# A minibinder on a Streptomyces HxlR family regulator, change by change

The surface this binder covered on its target, an HxlR family transcriptional regulator from Streptomyces, spanned two helices and a pair of strands with a proline-rich loop between them. Charged side chains surrounded a small nonpolar patch. The binder was a 94-residue, four-helix minibinder. All structures and outcomes here were predicted by computer, and none was checked in the lab.

Target sequence: MTRSRAQDPNVCGVTAAIAVIDGKWKTSLLWLLESGPLRPGELRRRLPGLSEKVLTQTLREMTDDGLVHREVHDVLPPKTVYSLTGFGRDLAAALDPVAEWGHRRLELLREREAAS

Starting binder sequence: MERERAEFLRLIREYVRKLREEGEIDPELRERALRAFRRFLRAAIRLYEEYARRMEEEGNPSEEVRRKYEEYKRLYEFYKDDPYAFSDLVMFYQ

Here is the predicted structure of the unmutated complex.
């Protein structure tokens, strides 16, 4: 459960959405998984700096929040894949305009840095 | 094969337990678990190679046995050198 989700019954929806993507890696994982199911090793390979410890904790939090689904394949070798739930895909799509705004913000900061 | 599998399971479960409960990456235990997994794969390769050989000698070759042999060989190569591949097993045993 996220820190703010159950605490304030009148919290605005934007605040509730931000609470479930809180942390360094959750938005990156959300968008990476949009392309389809991935194994933990594939996630780490594509996200340099993501340790086994942080990946474990982050995926557990995202699963608990209903954003990702953990699928276990009882084969040899055993494997686990992670994919977005429908709710996770809805959140990823809802974040597209936020990402667009963020890109414009970053451009403004780069222009400010170049002018100094 | 069964003995090697059991040793791997013991080591990987302890590594995952320490990771989850203590928040600690134990590199020595991780390496031991990886080595045990490689030993398991080698044992499986030897078993299926022997099976394939015997069945061919008896005039009853099996495509399934040969496919399993090839599969274990490919898995061994995959886990041999890829530093990220073992994370799949770590997350499986969570």
């Amino acid at each position: 459960m996220t820190r703010s989700r159950a605490q304030d019954p009148n919290v605005c929806g934007v605040t509730a959405a931000i609470a479930v993507i809180d942390g360094k890696w959750k938005t990156s994982l959300l968008w990476l998984l949009e392309s389809g199911p991935l194994r933990p090793g594939e996630l780490r390979r594509r996200l340099p700096g993501l340790s086994e410890k942080v990946l474990t904790q982050t995926l557990r939090e995202m699963t608990d929040d209903g954003l990702v689904h953990r699928e276990v394949h009882d084969v040899l070798p055993p494997k686990t894949v992670y994919s977005l739930t429908g709710f996770g895909r809805d959140l990823a799509a809802a974040l597209d305009p936020v990402a667009e705004w963020g890109h414009r913000r970053l451009e403004l900061l780069r222009e400010r840095e170049a002018a100094s | 094969m069964e003995r090697e599998r059991a040793e791997f399971l013991r080591l990987i479960r302890e590594y995952v337990r320490k990771l989850r409960e203590e928040g600690e990456i134990d590199p020595e235990l991780r390496e031991r678990a990886l080595r045990a997994f490689r030993r398991f794969l080698r044992a499986a390769i030897r078993l299926y190679e022997e099976y394939a050989r015997r069945m061919e000698e008896e005039g009853n070759p099996s495509e399934e046995v040969r496919r399993k042999y090839e599969e274990y060989k490919r898995l061994y190569e995959f886990y041999k050198d890829d530093p990220y591949a073992f994370s799949d097993l770590v997350m499986f045993y969570q």

Each variant was made from the running best, initially the starting binder, and compared with it. Changes always refer to binder residues.

## Helix 4 and the contacts around it

The first variant combined L19D in helix 1 with L89K in helix 4 and ranked far lower. Binder L19 had rested against target K53, while L89 only grazed target P77 and P78. No reliable binding pose emerged. Putting charges in place of leucines may have disturbed the helical bundle or the interface, but the changes could not be judged separately.

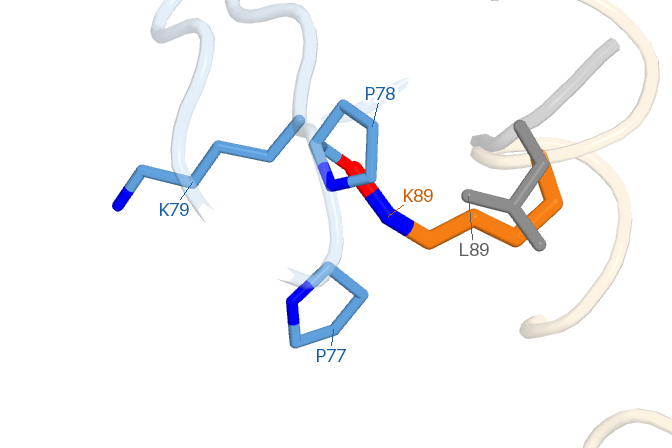
L89K near target P77, P78 and K79, with the old side chain in gray, the new one in orange and target residues in blue. Each close-up shows one of several predicted models, with close polar atoms joined by dashes; the discussion ignores those that don't recur across predictions.

Y79E, M91L and F92V together left the ranking about level, and were not kept. In helix 3, E79 gave up the tyrosine's contact with target P77. In helix 4, L91 still met target P40 and T56 but no longer L59 or Y82, and V92 held target P78 and K79 while losing V72. Both kept their backbone hydrogen bonds to target R70, which may help explain why smaller nonpolar side chains were tolerated.

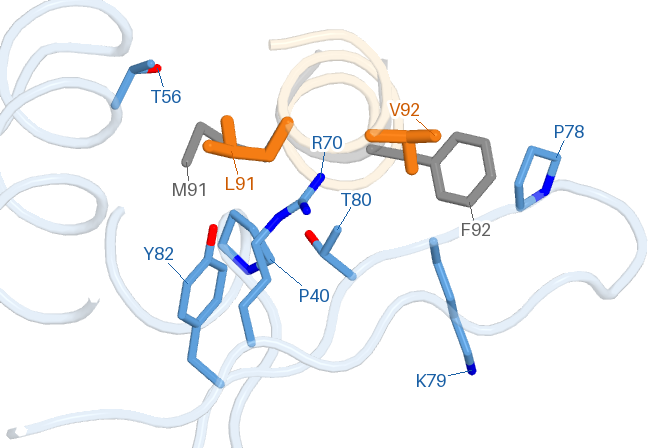
M91L and F92V with target P40, T56, R70, P78, K79, T80 and Y82.

With Y15M, D82M and L89K, the design ranked far lower. Methionine could reproduce neither the hydrogen bond from binder Y15 to target E52 nor the salt bridge from binder D82, in the loop before helix 4, to target R45. The complex could not be modelled with confidence. L89K was common to both steep drops so far, making it a suspect, though it was never tried alone.

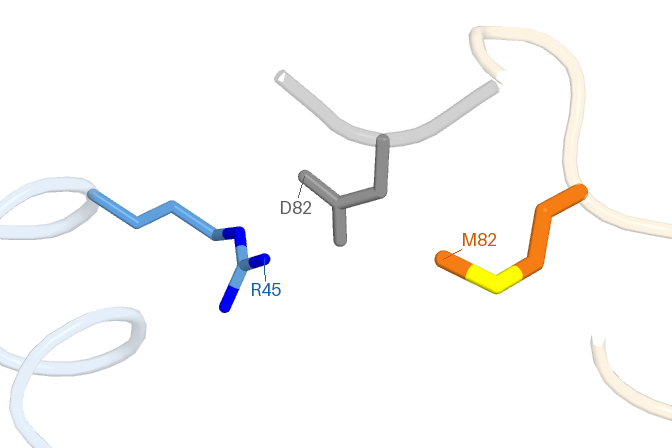
D82M beside target R45, with the variant laid onto the earlier design's pose.

Pairing Y51E with M91F gave a variant that ranked higher and became the running best. Binder position 51, in helix 2, stayed clear of the target. F91 lay against target P40, L55, T56 and Y82, reaching L55 where methionine had reached L59. A rigid aromatic ring plausibly suited this largely nonpolar pocket, although Y51E may have contributed. Nearby, binder Q94 gained a hydrogen bond to target T56, while F92 lost its backbone bond to target R70.

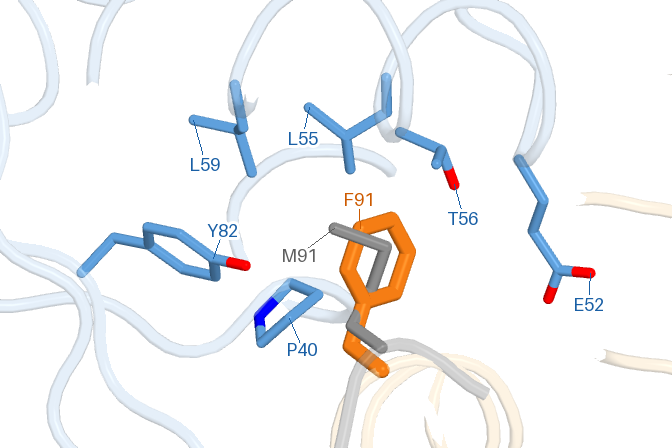
M91F among target P40, E52, L55, T56, L59 and Y82.

## The target helix carrying E52 and T56

Y15Q with Q94N ranked lower. In helix 1, Q15 lost the tyrosine's hydrogen bond to target E52. At the binder's C-terminus, N94 merely brushed target T56 and R70, with no hydrogen bond to T56. Both replacements could still donate hydrogen bonds, so the trouble may have been their shorter reach.

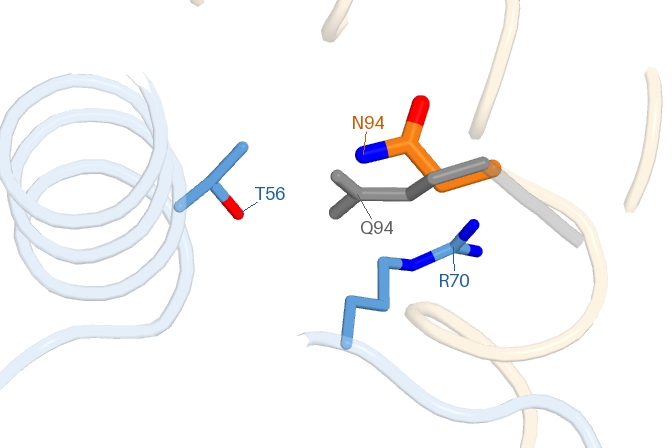
Q94N next to target T56 and R70.

On its own, Y15K also ranked lower. The lysine formed a salt bridge with target E52 in place of the tyrosine's hydrogen bond, so complementary charge was not enough. The ring may have held its hydroxyl in position, or supported the binder's fold, better than a flexible chain could. That would fit the methionine and glutamine variants too.

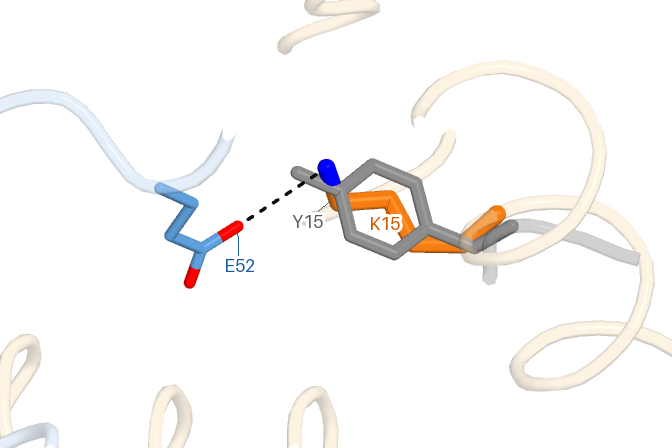
Y15K facing target E52.

The single change F91W ranked far lower. Phenylalanine had nestled among target P40, L55, T56 and Y82, whereas tryptophan left the binder without a dependable pose. Since this pocket had accepted methionine, leucine and phenylalanine, the larger indole probably did not fit.

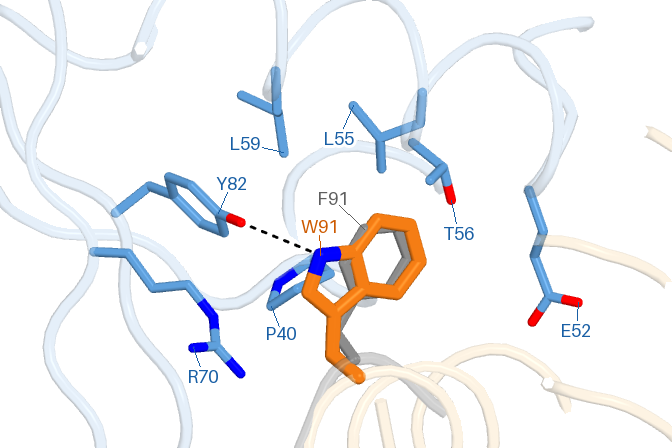
F91W with target P40, E52, L55, T56, L59, R70 and Y82.

## The arginines around the site

A variant carrying D82E and D88A ranked far lower. Binder D82 had paired with target R45, and D88, in helix 4, had made a salt bridge with target R39 and a hydrogen bond to the backbone of target G41. The prediction no longer settled on a clear complex. Glutamate preserved the charge while alanine removed the whole carboxylate, so D88A seemed the likelier cause.

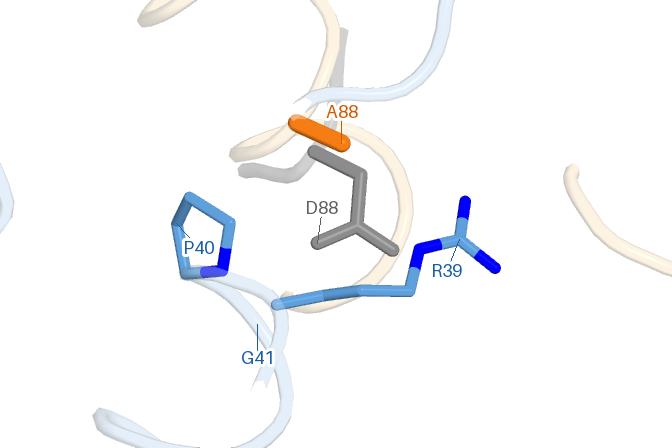
D88A beside target R39, P40 and G41.

R20E alone ranked higher and took over as the running best. This helix 1 position had placed an arginine close to target R60, setting positive against positive. Glutamate formed a salt bridge there instead. With nothing else changed, turning repulsion into attraction was the natural explanation.

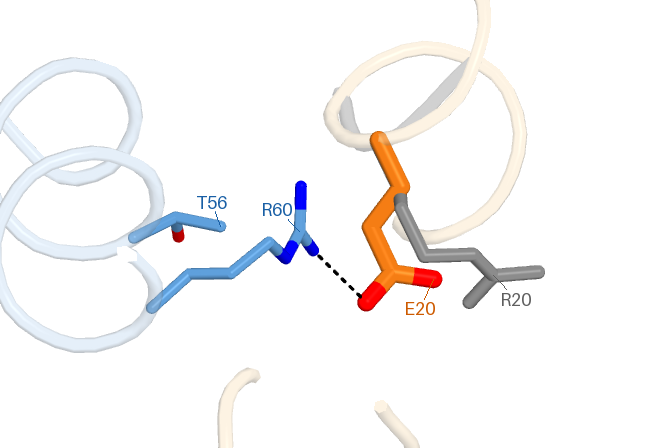
R20E near target T56 and R60.

When E71Q and D88Y were combined, the result ranked far lower. In helix 3, Q71 stayed against target L76 and added a hydrogen bond to its backbone. Y88 leaned on target R39 and G41 and bonded to the backbone of E42, but the aspartate's salt bridge and G41 hydrogen bond were gone. Binder S87 and V90 also lost their packing against target E52. The bulky ring may have shifted helix 4, and both variants lacking D88 now pointed toward a need for a small acid there.

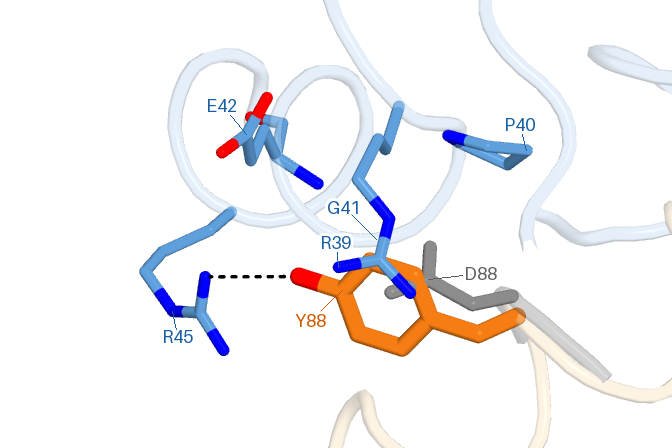
D88Y with target R39, P40, G41, E42 and R45.

## The target's strands and the far rim at K53

F92Y made no real difference to the ranking and was set aside. Binder F92 had by now been lying against target V72, D74, P78 and K79. Tyrosine kept the packing with V72, P78 and K79 and offered D74 a hydrogen bond. Such a bond may gain little when both partners could otherwise bond to water.

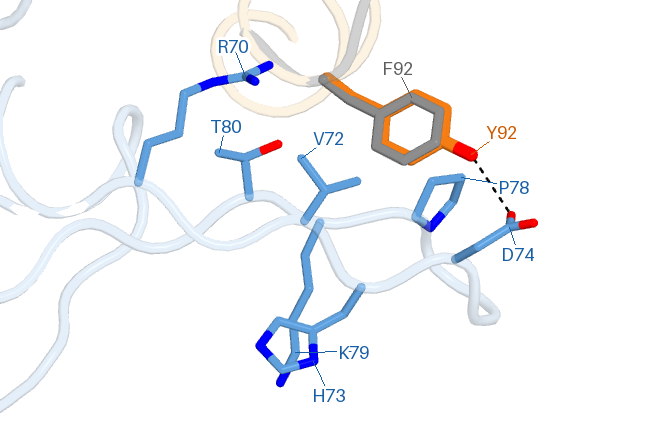
F92Y among target R70, V72, H73, D74, P78, K79 and T80.

The trio L19M, F92H and Q94E ranked lower. Binder M19 added target T56 to the leucine's contacts with E52 and K53. H92 bonded to target T80 but let go of V72 and D74. E94 traded hydrogen bonds with target T56 and R70 for salt bridges with R60 and R70 and a hydrogen bond to target Y82. The new polar contacts may not have repaid the cost of shedding water, though no single change could be blamed.

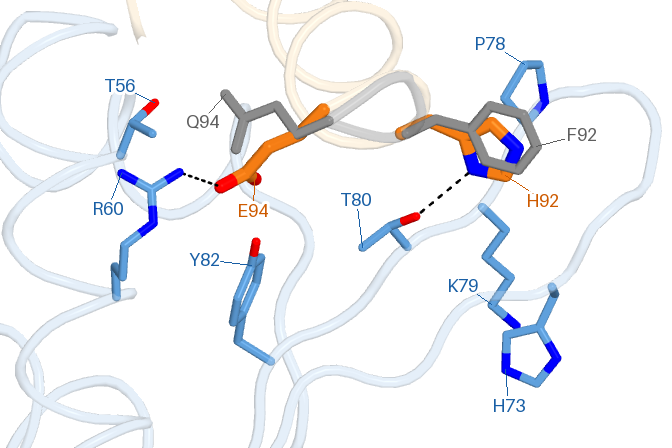
F92H and Q94E with target T56, R60, H73, P78, K79, T80 and Y82.

V16A together with I25Q ranked higher, giving a new running best. Binder position 16, in helix 1, had no lasting contact with the target in either form. In the following loop, I25 had simply leaned on target K53, while Q25 kept that contact and hydrogen-bonded to the backbone of target E52 and K53. An amide suits exposed backbone groups, making I25Q the more visible explanation, although V16A could have helped the helix settle.

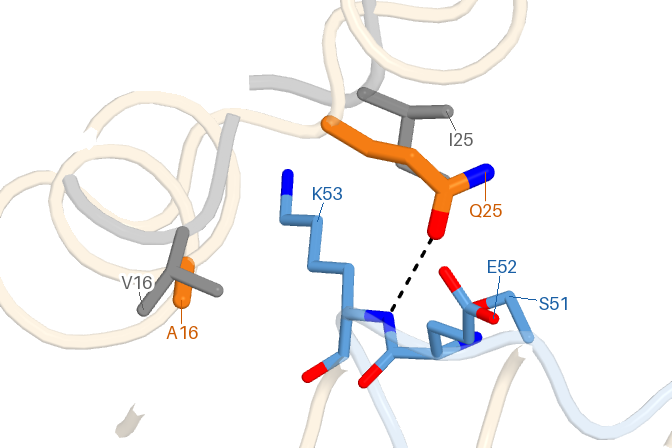
I25Q and V16A with target S51, E52 and K53.

Tried on this new background, F92Y again ranked about the same and was left out. The ring kept its contacts with target V72, D74, P78 and K79, and the hydroxyl bonded to D74. Elsewhere, binder E20 regained its salt bridge with target R60, which had lapsed in the running best, while binder Y72 slipped off target L76.

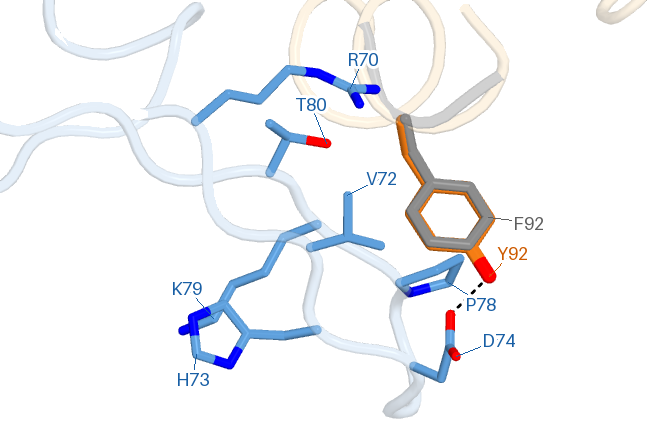
F92Y alongside target R70, V72, H73, D74, P78, K79 and T80.

L19Q, V90A and F92Q produced a variant that ranked far lower. Binder Q19 left target E52 and K53 to bond with T56, and A90 in helix 4 scarcely reached target E52, where valine had sat snugly. Q92 bonded to the backbone of target H73, V75, K79 and T80 but kept only P78 of the ring's packing partners. Binder Q25 lost its backbone bonds as well. Taken together, the new hydrogen bonds seemed a poor exchange for nonpolar contact.

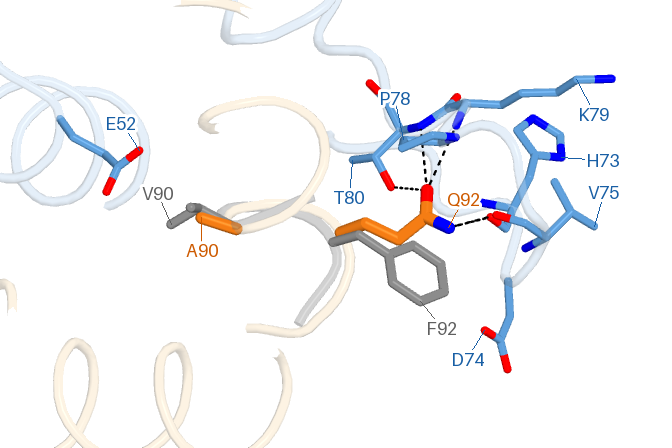
F92Q and V90A with target E52, H73, D74, V75, P78, K79 and T80.

## Helix 3 and the edges of the interface

The ranking held roughly steady with Y79M, which was not adopted. Binder Y79 had touched target P77, but methionine did not stay in contact, and binder L75 came away from target L76. As with the earlier glutamate at 79, the tyrosine's contact appeared dispensable.

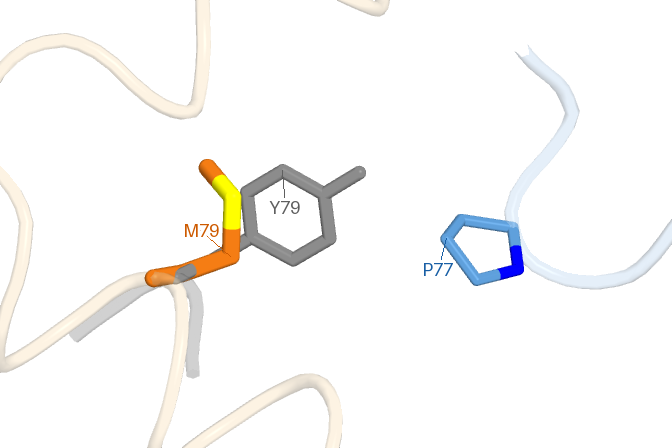
Y79M near target P77.

P61A likewise ranked about level and was not carried forward. Neither residue engaged the target from this binder loop between helices 2 and 3. Binder F91 picked up a contact with target L59, without evident benefit.

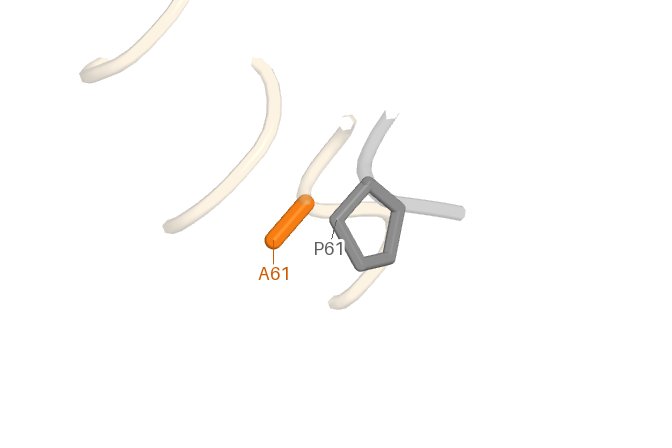
P61A, with no target residue close enough to be drawn.

Combining R38M, K80R and F92Y gave a design that ranked higher and became the running best. Binder positions 38 in helix 2 and 80 in helix 3 made no regular contact with the target before or after. Y92 again bonded to target D74, and binder E20 recovered its salt bridge with target R60, but both had happened with F92Y alone for no gain. The contacts therefore did not explain the improvement, which may have arisen within the binder's own fold.

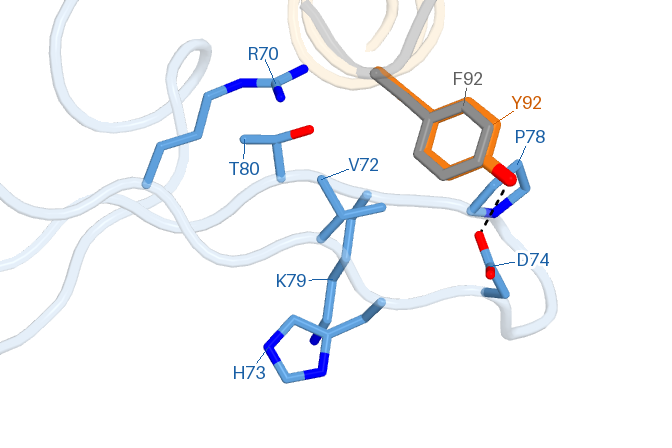
F92Y with target R70, V72, H73, D74, P78, K79 and T80.

D82N left the ranking essentially unchanged and was not kept. The binder's neutral asparagine lost the salt bridge to target R45 and found no other partner. That bridge seemed optional, which strengthened the suspicion that the accompanying changes drove the earlier drops involving D82M and D82E.

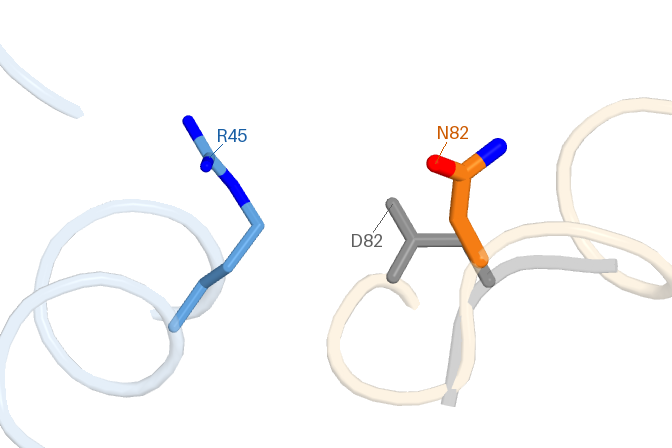
D82N beside target R45.

## What this surface asked of a binder

The overall best design carried V16A, R20E, I25Q, R38M, Y51E, K80R, M91F and F92Y. It ranked far higher than the start, with a confidently predicted interface.

Final binder sequence: MERERAEFLRLIREYARKLEEEGEQDPELRERALRAFMRFLRAAIRLYEEEARRMEEEGNPSEEVRRKYEEYKRLYEFYRDDPYAFSDLVFYYQ

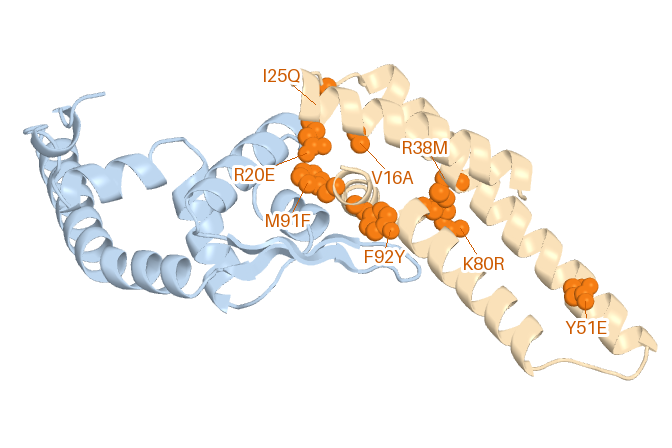
The whole final complex, with the target in pale blue, the binder in pale orange and side chains that differ from the start as orange spheres.

The predictions favored an interface centered on binder helix 4. Position 91 suited a nonpolar side chain no larger than phenylalanine, set among target P40, L55, T56, L59 and Y82. Position 88 appeared to need aspartate, facing target R39 and the G41 backbone. At 92, phenylalanine or tyrosine covered target V72, P78 and K79, and valine was tolerated in combination.

Around that center, the predictions favored binder Y15 toward target E52 and an acid at 20 opposite target R60, both supported by single changes. Combined changes gave weaker support to glutamine at 25 for the target's E52 and K53 backbone, glutamine at 94 for target T56, and nonpolar residues at 19, 89 and 90. Binder positions 61 and 79 looked forgiving, as did losing the charge at 82.

The things to avoid, by these predictions, were tryptophan at 91, a positive charge facing target R60, removing the carboxylate at 88, and giving up nonpolar packing merely to add hydrogen bonds or salt bridges.